Mutational analysis of a minibinder against an ESAT-6-like protein

The target is an ESAT-6-like protein from Vallitalea, or possibly one domain of it.

Target sequence: MASFQVTTQLLNDKAGTIGNINERFLSIMADITRLMHNLQDEWQSEASNQFVAKFDQLNNDFKQYSEVIASYQKFLTNAATDYTSADSAIKSATADLFS

Starting binder sequence: MEKEKKKKIERLLKKMIKKLRKLIPDLRDFRPAIGGGGPSAQLPVRDLIRSFSDLRDLAVEFYRAAKKR

Co-folded model of the target and the binder:
């Protein structure tokens, strides 16, 4: 029967991957925001206003999602720390028994 | 619409389309990376991907309309 094991390395690797992806999303969103402001300056129309408004709503939704991603990243980092602390406690208790 | 303004608007839309075409696959690839979450963790990503795709398609529509003039 196979056993499953979650390691601190797997948790930290996943947290790092999630963080890098979230940084990439935020960078692209910043670029699009800048392009939207430039577009609004050059193109004053009902169509461009609706386009910018659609983006603004989407950007707000994305910011909320990005906060969830950051919270999940923190959860993974904390879980890795908890496993390290538990492992150290077990090793210390085991060493005391083998005096 | 002035020819200079038309070209500037076309360039801005083209840049936005390029950025959105990068973002959408990255969001799609992120869903598996976050994996293991409950059903509610996955719903916002699907809606975001759809919304960004709609924005990209609208940008393409405006770009094509601008080029036709």
């Amino acid at each position: 029967m196979a056993s499953f094991q979650v390691t601190t390395q797997l948790l930290n690797d996943k947290a790092g991957t999630i963080g890098n992806i979230n940084e990439r999303f935020l960078s692209i969103m910043a670029d699009i925001t800048r392009l939207m402001h430039n577009l609004q300056d050059e193109w004053q129309s009902e169509a461009s206003n609706q386009f910018v408004a659609k983006f603004d709503q989407l950007n707000n939704d994305f910011k909320q999602y990005s906060e969830v991603i950051a919270s999940y990243q923190k959860f993974l980092t904390n879980a890795a720390t908890d496993y390290t602390s538990a492992d150290s406690a077990i090793k210390s208790a085991t060493a005391d028994l083998f005096s | 619409m002035e020819k200079e303004k038309k070209k500037k608007i076309e360039r801005l839309l083209k840049k936005m389309i390029k950025k959105l075409r990068k973002l959408i696959p990255d969001l799609r690839d992120f869903r598996p990376a976050i994996g293991g979450g409950g059903p509610s963790a996955q719903l916002p990503v699907r809606d975001l991907i759809r919304s960004f795709s709609d924005l990209r398609d609208l940008a393409v529509e405006f770009y094509r309309a601008a080029k036709k003039r």

All structures and binding effects described here are computed rather than measured.

The predicted grip of the M16A variant on the target loosens. Met16, in the binder's first helix, packs against target Leu35, Met36, Leu39 and Phe51, whereas alanine only grazes Leu35 and Met36. The small side chain probably leaves this hydrophobic patch underfilled, and the starting design remains the running best.

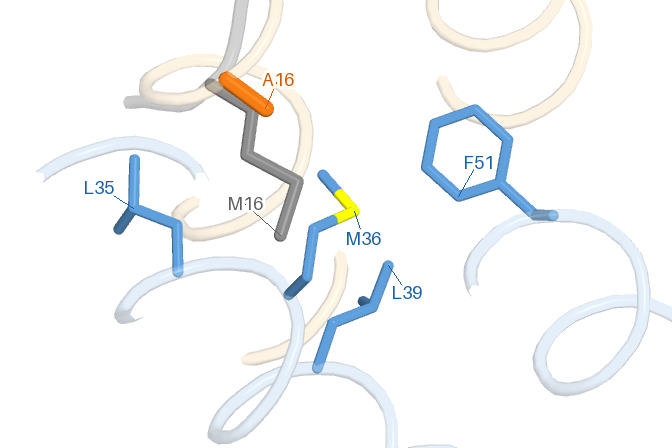
Close-up of M16A with target Leu35, Met36, Leu39 and Phe51, showing the old side chain in gray, the new one in orange and target residues in blue. The close-ups each come from a single predicted structure, whose polar contacts are dashed; the text goes by what most predictions agree on, which may be fewer bonds.

Applied to this binder, F52M is predicted to be detrimental to binding. Phe52, in the second helix, lies against target Met29, Leu58 and Phe62, but methionine keeps only Leu58. A flexible chain seems to cover this surface less well than a broad ring. Binder Pro44 gains contact with target Gln64 and Val68, while Asp26 and Phe30 lose target Phe25. The mutation is dropped.

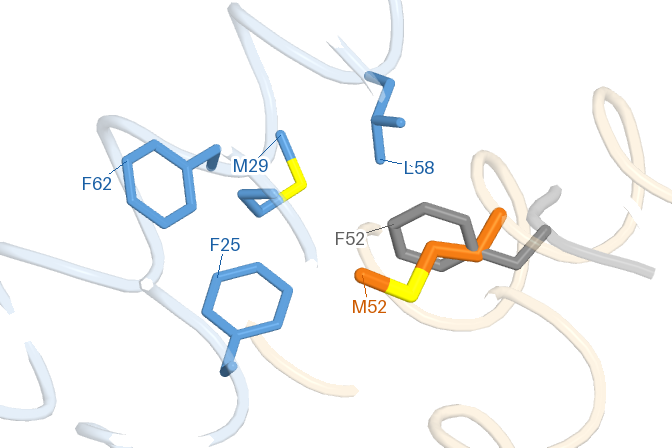
Close-up of F52M with target Phe25, Met29, Leu58 and Phe62.

With K8Y+K15W+F30S, predicted binding comes out far weaker than for the running best. Binder Tyr8 still touches target Glu42 but cannot form lysine's salt bridge, and Trp15 keeps the contact with target Leu35. Ser30 retains target Ile21 and Phe25 while losing Ile18 and Ile69. Binder Asp47 also comes close to the like-charged target Asp61. The cost cannot be assigned to one mutation, and none is kept.

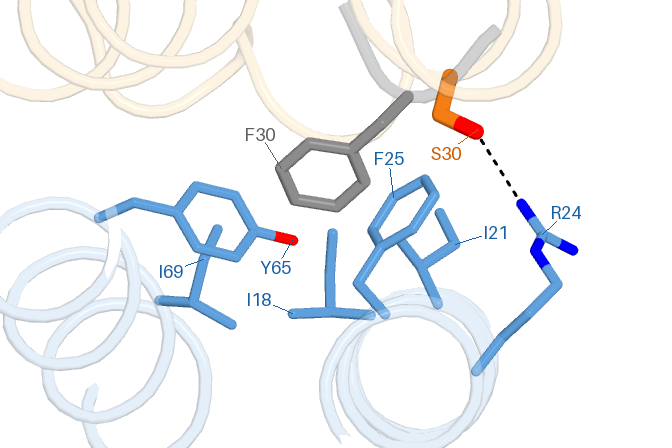
Close-up of F30S with target Ile18, Ile21, Arg24, Phe25, Tyr65 and Ile69.

After M16I, the binder is predicted to hold the target more tightly than the running best does. Isoleucine reaches the same target residues as methionine, Leu35, Met36, Leu39 and Phe51, and binder Leu12 gains contact with target Glu42. The contacts alone explain little, although a stiffer, branched side chain may fit the patch more snugly. This design becomes the running best.

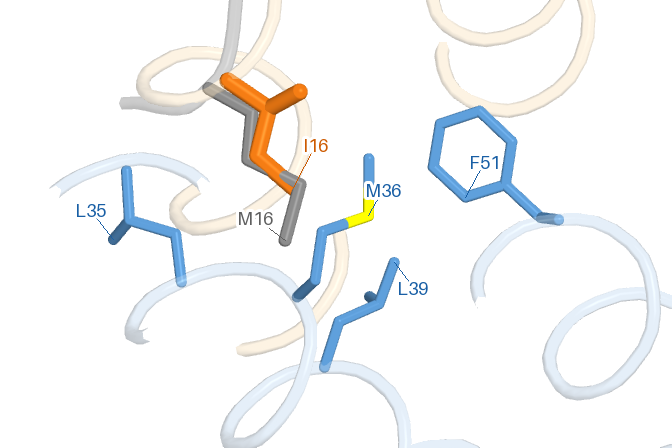
Close-up of M16I with target Leu35, Met36, Leu39 and Phe51.

For binding to the target, P44M is predicted to be beneficial. Pro44, in the binder's second helix, has no stable target contact in the running best, whereas methionine reaches target Gln64, Tyr65 and Val68. The longer nonpolar side chain probably extends the buried surface enough to outweigh a lost contact between binder Leu27 and target Tyr65. P44M joins M16I in the running best.

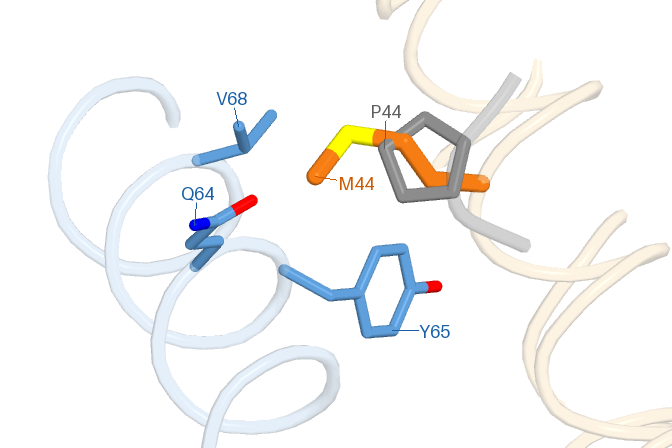
Close-up of P44M with target Gln64, Tyr65 and Val68.

The modelled grip of the L58Q variant neither tightens nor loosens appreciably. Glutamine preserves the leucine's packing on target Phe51 and adds a hydrogen bond to target Lys54. Elsewhere, binder Leu55 gains target Met36, while Ile16 loses Phe51 and Leu23 loses Phe25. Gains and losses appear to balance, and the running best keeps leucine.

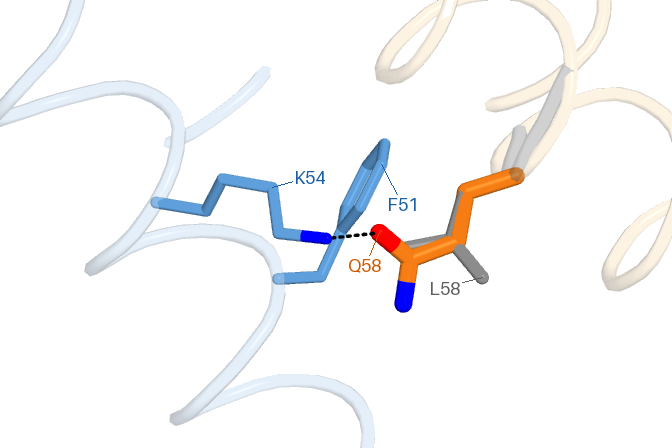
Close-up of L58Q with target Phe51 and Lys54.

Applied to this binder, L20F+L27Q+F62V is predicted to be strongly detrimental. Binder Phe20 adds target Met36 and Phe55 to the existing Ile32 contact, and Gln27 stays against target Phe25. Val62 keeps target Trp43 but loses Ala47 and Phe51, and binder Ile34, Met44 and Val45 also give up contacts. Removing the ring at position 62 is a plausible cause, though it is not tested alone. The design is discarded.

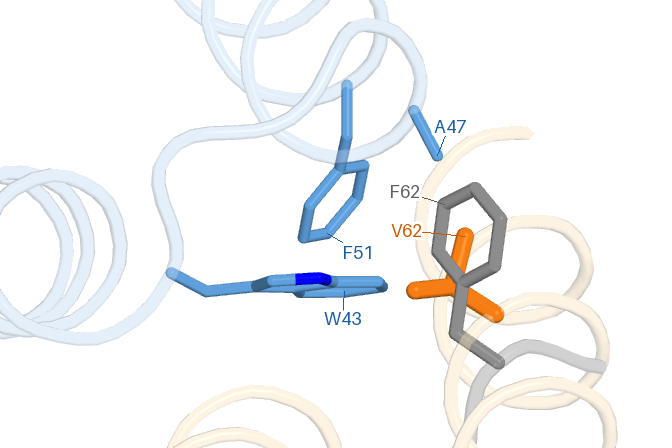
Close-up of F62V with target Trp43, Ala47 and Phe51.

With I16F, predicted binding comes out far weaker than for the running best. The complex has no reliable pose, so the new contacts are unknown. Phenylalanine may be too bulky for the space isoleucine occupies among target Leu35, Met36, Leu39 and Phe51. Ile16 is retained.

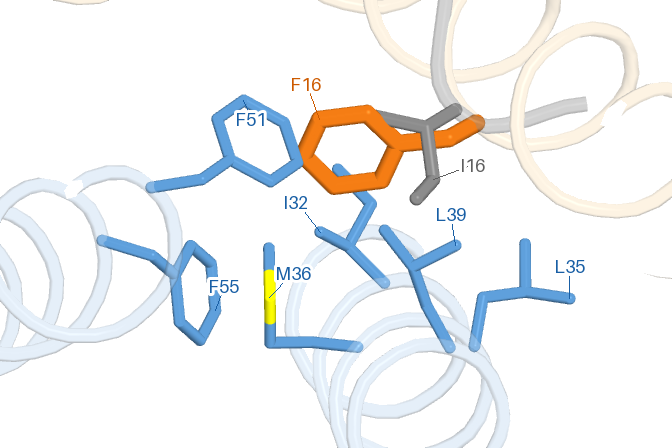
Close-up of I16F with target Ile32, Leu35, Met36, Leu39, Phe51 and Phe55.

After K8D, the binder is expected to hold the target much more loosely than the running best does, and its placement becomes uncertain. In the running best, binder Lys8 forms a salt bridge with target Glu42. Aspartate reverses the charge and probably turns that attraction into repulsion, so the lysine stays.

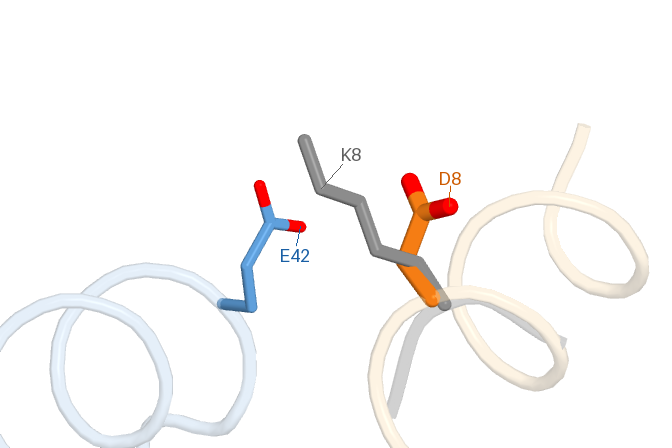
Close-up of K8D with target Glu42.

For binding to the target, I16A+I34L+L58E is predicted to be strongly detrimental. Binder Ala16 again only brushes target Leu35 and Met36. Position 34, in the first helix, trades target Ile69 and Tyr72 for Tyr65. Glu58 keeps target Phe51 and forms a salt bridge with target Lys54, which evidently does not offset the losses. The earlier alanine result suggests that position 16 contributes to the decline. Nothing is carried forward.

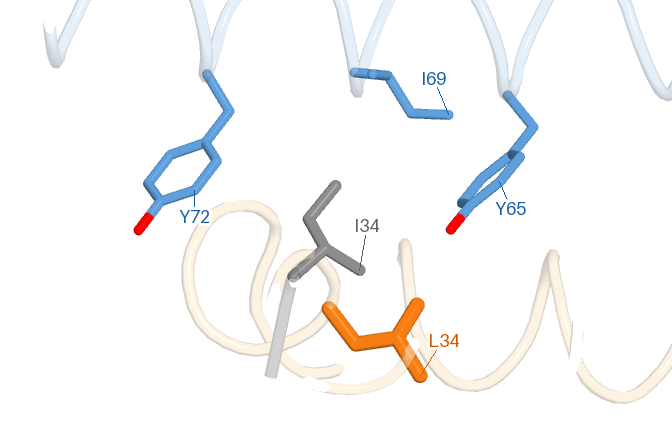
Close-up of I34L with target Tyr65, Ile69 and Tyr72.

The predicted grip of the L13V+K15R+I16L variant loosens sharply, and no dependable pose emerges. In the running best, binder Leu13 contacts target Leu39, Lys15 contacts target Leu35, and Ile16 contacts both. Each mutation is conservative, but together they may reshape the surface facing these leucines too much. Their separate effects are unknown, and all are dropped.

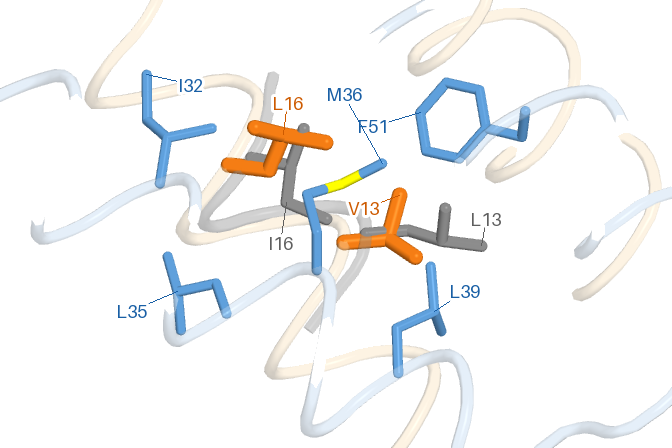
Close-up of I16L and L13V with target Ile32, Leu35, Met36, Leu39 and Phe51.

Applied to this binder, L27E is predicted to be highly detrimental. Binder Leu27 rests on target Phe25, while glutamate finds no lasting partner, probably because a carboxylate is poorly suited to that nonpolar surface. Binder Pro25 now touches Phe25, but the salt bridge from binder Asp26 to target Arg24 disappears, as do contacts made by Ile34 and Met44. Leu27 is retained.

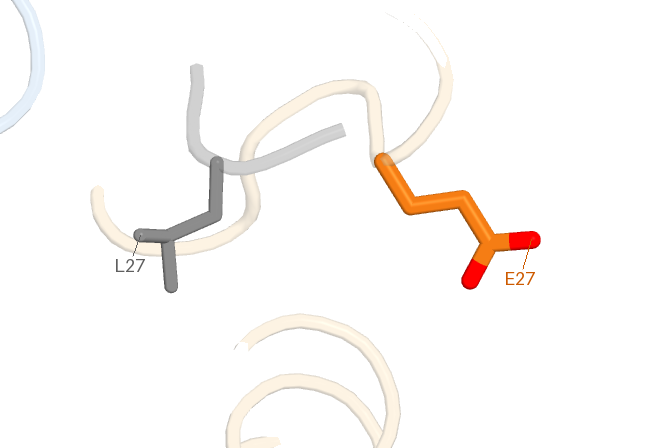
Close-up of L27E, with the previous binder superimposed on the new pose and no target residues drawn.

With K5E+F30I+F52L, predicted binding comes out far weaker than for the running best, with no trustworthy pose. Binder Lys5 only skims target Glu42, but glutamate could introduce repulsion there. The other mutations remove aromatic rings, one lying on target Ile18, Ile21, Phe25, Tyr65 and Ile69, the other on target Met29, Leu58 and Phe62. Any of these changes may contribute, and the design is set aside.

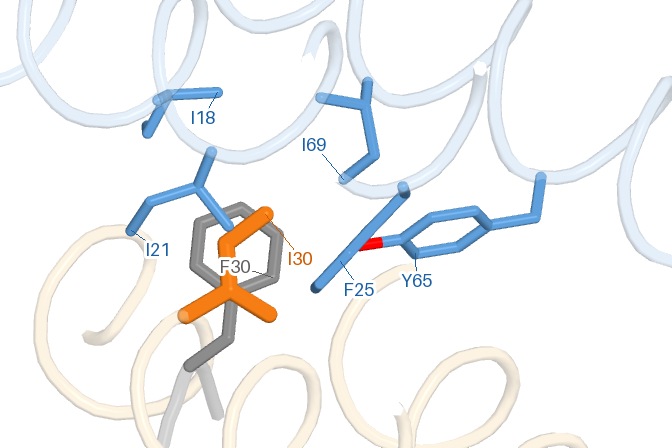
Close-up of F30I with target Ile18, Ile21, Phe25, Tyr65 and Ile69.

After F30V, the binder is predicted to hold the target more loosely than the running best does. Of the broad target patch under binder Phe30, valine reaches only Ile21. The likely cost is packing lost with no new interaction to replace it. The running best is unchanged.

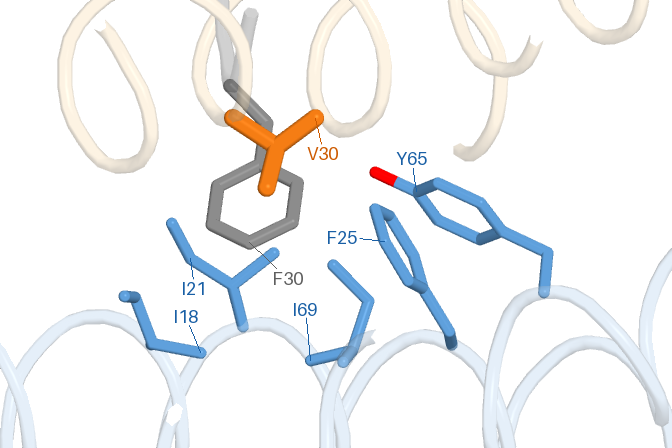
Close-up of F30V with target Ile18, Ile21, Phe25, Tyr65 and Ile69.

For binding to the target, I16T is predicted to be strongly detrimental, and the binder's position is unresolved. Threonine branches like isoleucine but is smaller and carries a hydroxyl group, which probably sits poorly among target Leu35, Met36, Leu39 and Phe51. Branching alone appears insufficient, and Ile16 stays.

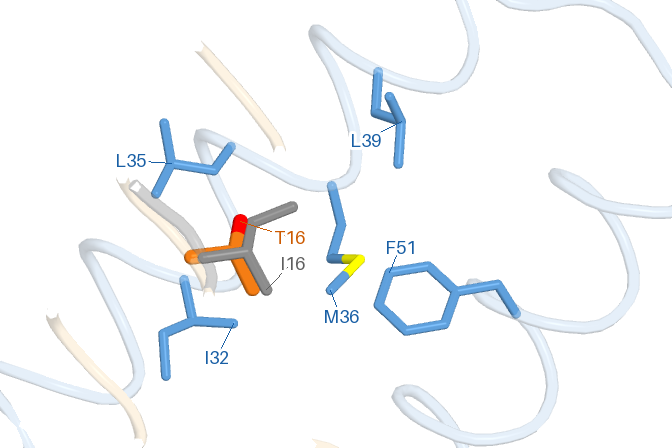
Close-up of I16T with target Ile32, Leu35, Met36, Leu39 and Phe51.

The modelled grip of the F30Q+V45A+D54E variant loosens. Binder Gln30 keeps target Ile21, Phe25 and Tyr65 and forms a hydrogen bond with Tyr65, but loses Ile18 and Ile69. Ala45 still touches target Tyr65 with a smaller side chain, and binder position 54 has no persistent contact before or after. Reduced nonpolar packing may outweigh the hydrogen bond, although no mutation is isolated. None is kept.

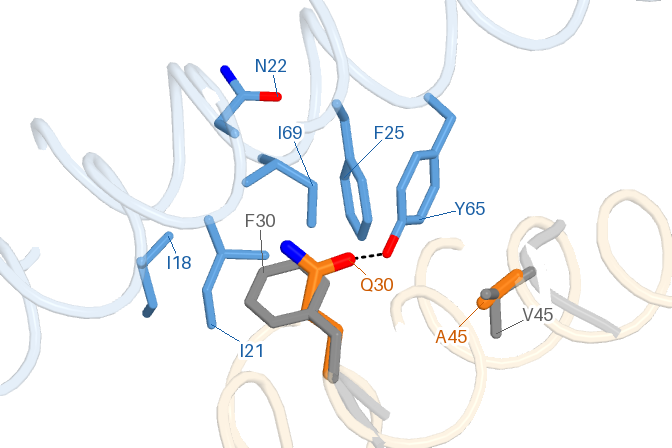
Close-up of F30Q and V45A with target Ile18, Ile21, Asn22, Phe25, Tyr65 and Ile69.

Applied to this binder, K22M+I34L+F52H is predicted to be strongly detrimental. Binder Met22 makes only glancing contact with target Arg24 and Ile28, and Leu34 keeps target Tyr72 while exchanging Ile69 for Ile18. His52 keeps target Leu58 and gains Phe25, but loses Met29 and Phe62, as methionine did. A polar ring may suit this site poorly, though the other mutations could share the cost. The design is discarded.

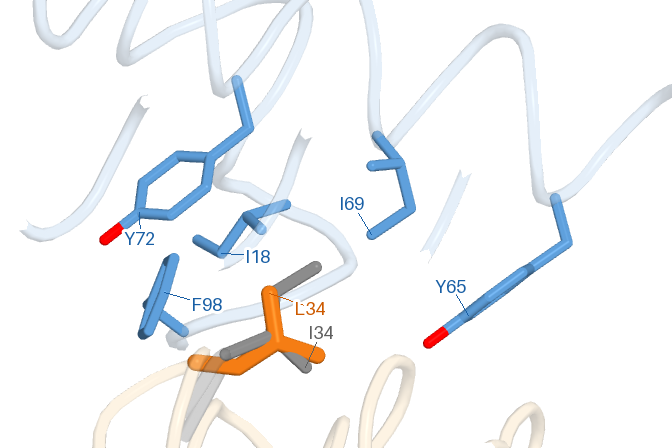
Close-up of I34L with target Ile18, Tyr65, Ile69, Tyr72 and Phe98.

With K8R+D26A+F30E, predicted binding comes out stronger than for the running best. Binder Arg8 preserves the salt bridge with target Glu42. Ala26 gives up the salt bridge with target Arg24, and Glu30 takes it over, still packing on target Ile21 and Phe25 but losing Ile18, Tyr65 and Ile69. The relocated charge pair may compensate for the missing ring, and arginine may also help, but their contributions cannot be separated. This design becomes the running best.

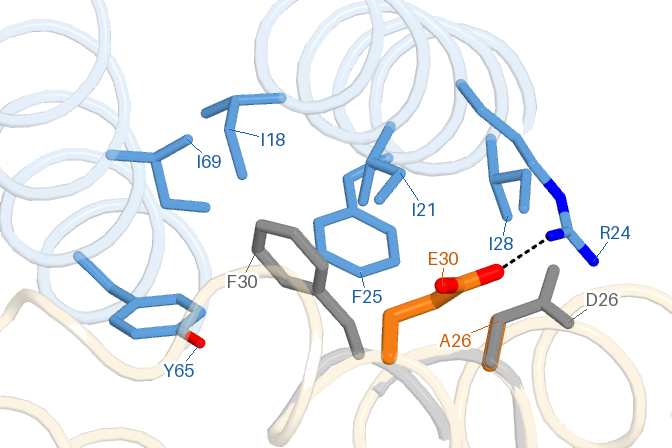
Close-up of F30E and D26A with target Ile18, Ile21, Arg24, Phe25, Ile28, Tyr65 and Ile69.

The best design overall carries K8R+M16I+D26A+F30E+P44M. It is predicted to bind far better than the starting design, with a confidently modelled interface.

Final binder sequence: MEKEKKKRIERLLKKIIKKLRKLIPALRDERPAIGGGGPSAQLMVRDLIRSFSDLRDLAVEFYRAAKKR

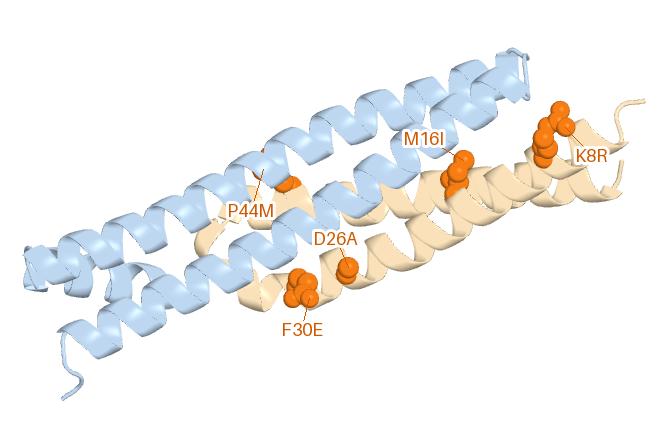
The whole final complex, with the target in pale blue, the binder in pale orange and side chains that differ from the start as orange spheres.

Against this target, the predictions favor a nonpolar interface spread over both binder helices. Binder position 16 prefers isoleucine against target Leu35, Met36, Leu39 and Phe51; methionine does less well, and alanine, threonine and phenylalanine are best avoided. Methionine at position 44 extends the interface to target Gln64, Tyr65 and Val68. The predictions also favor keeping binder Leu27, rather than an acid, against target Phe25, and Phe52 against target Met29 and Leu58. Binder Phe62, on target Trp43, Ala47 and Phe51, and Ile34, on target Ile69, seem worth retaining, although both are changed only in combinations. Position 58 tolerates glutamine.

Charges are favored where they meet an opposite charge on the target. Binder position 8 suits lysine or arginine facing target Glu42, and not aspartate, while binder Lys19 pairs with target Asp31 in both the starting and final designs. Position 30 does well with either phenylalanine's broad packing or, alongside Arg8 and Ala26, a glutamate paired with target Arg24. Simply shrinking it to valine weakens predicted binding.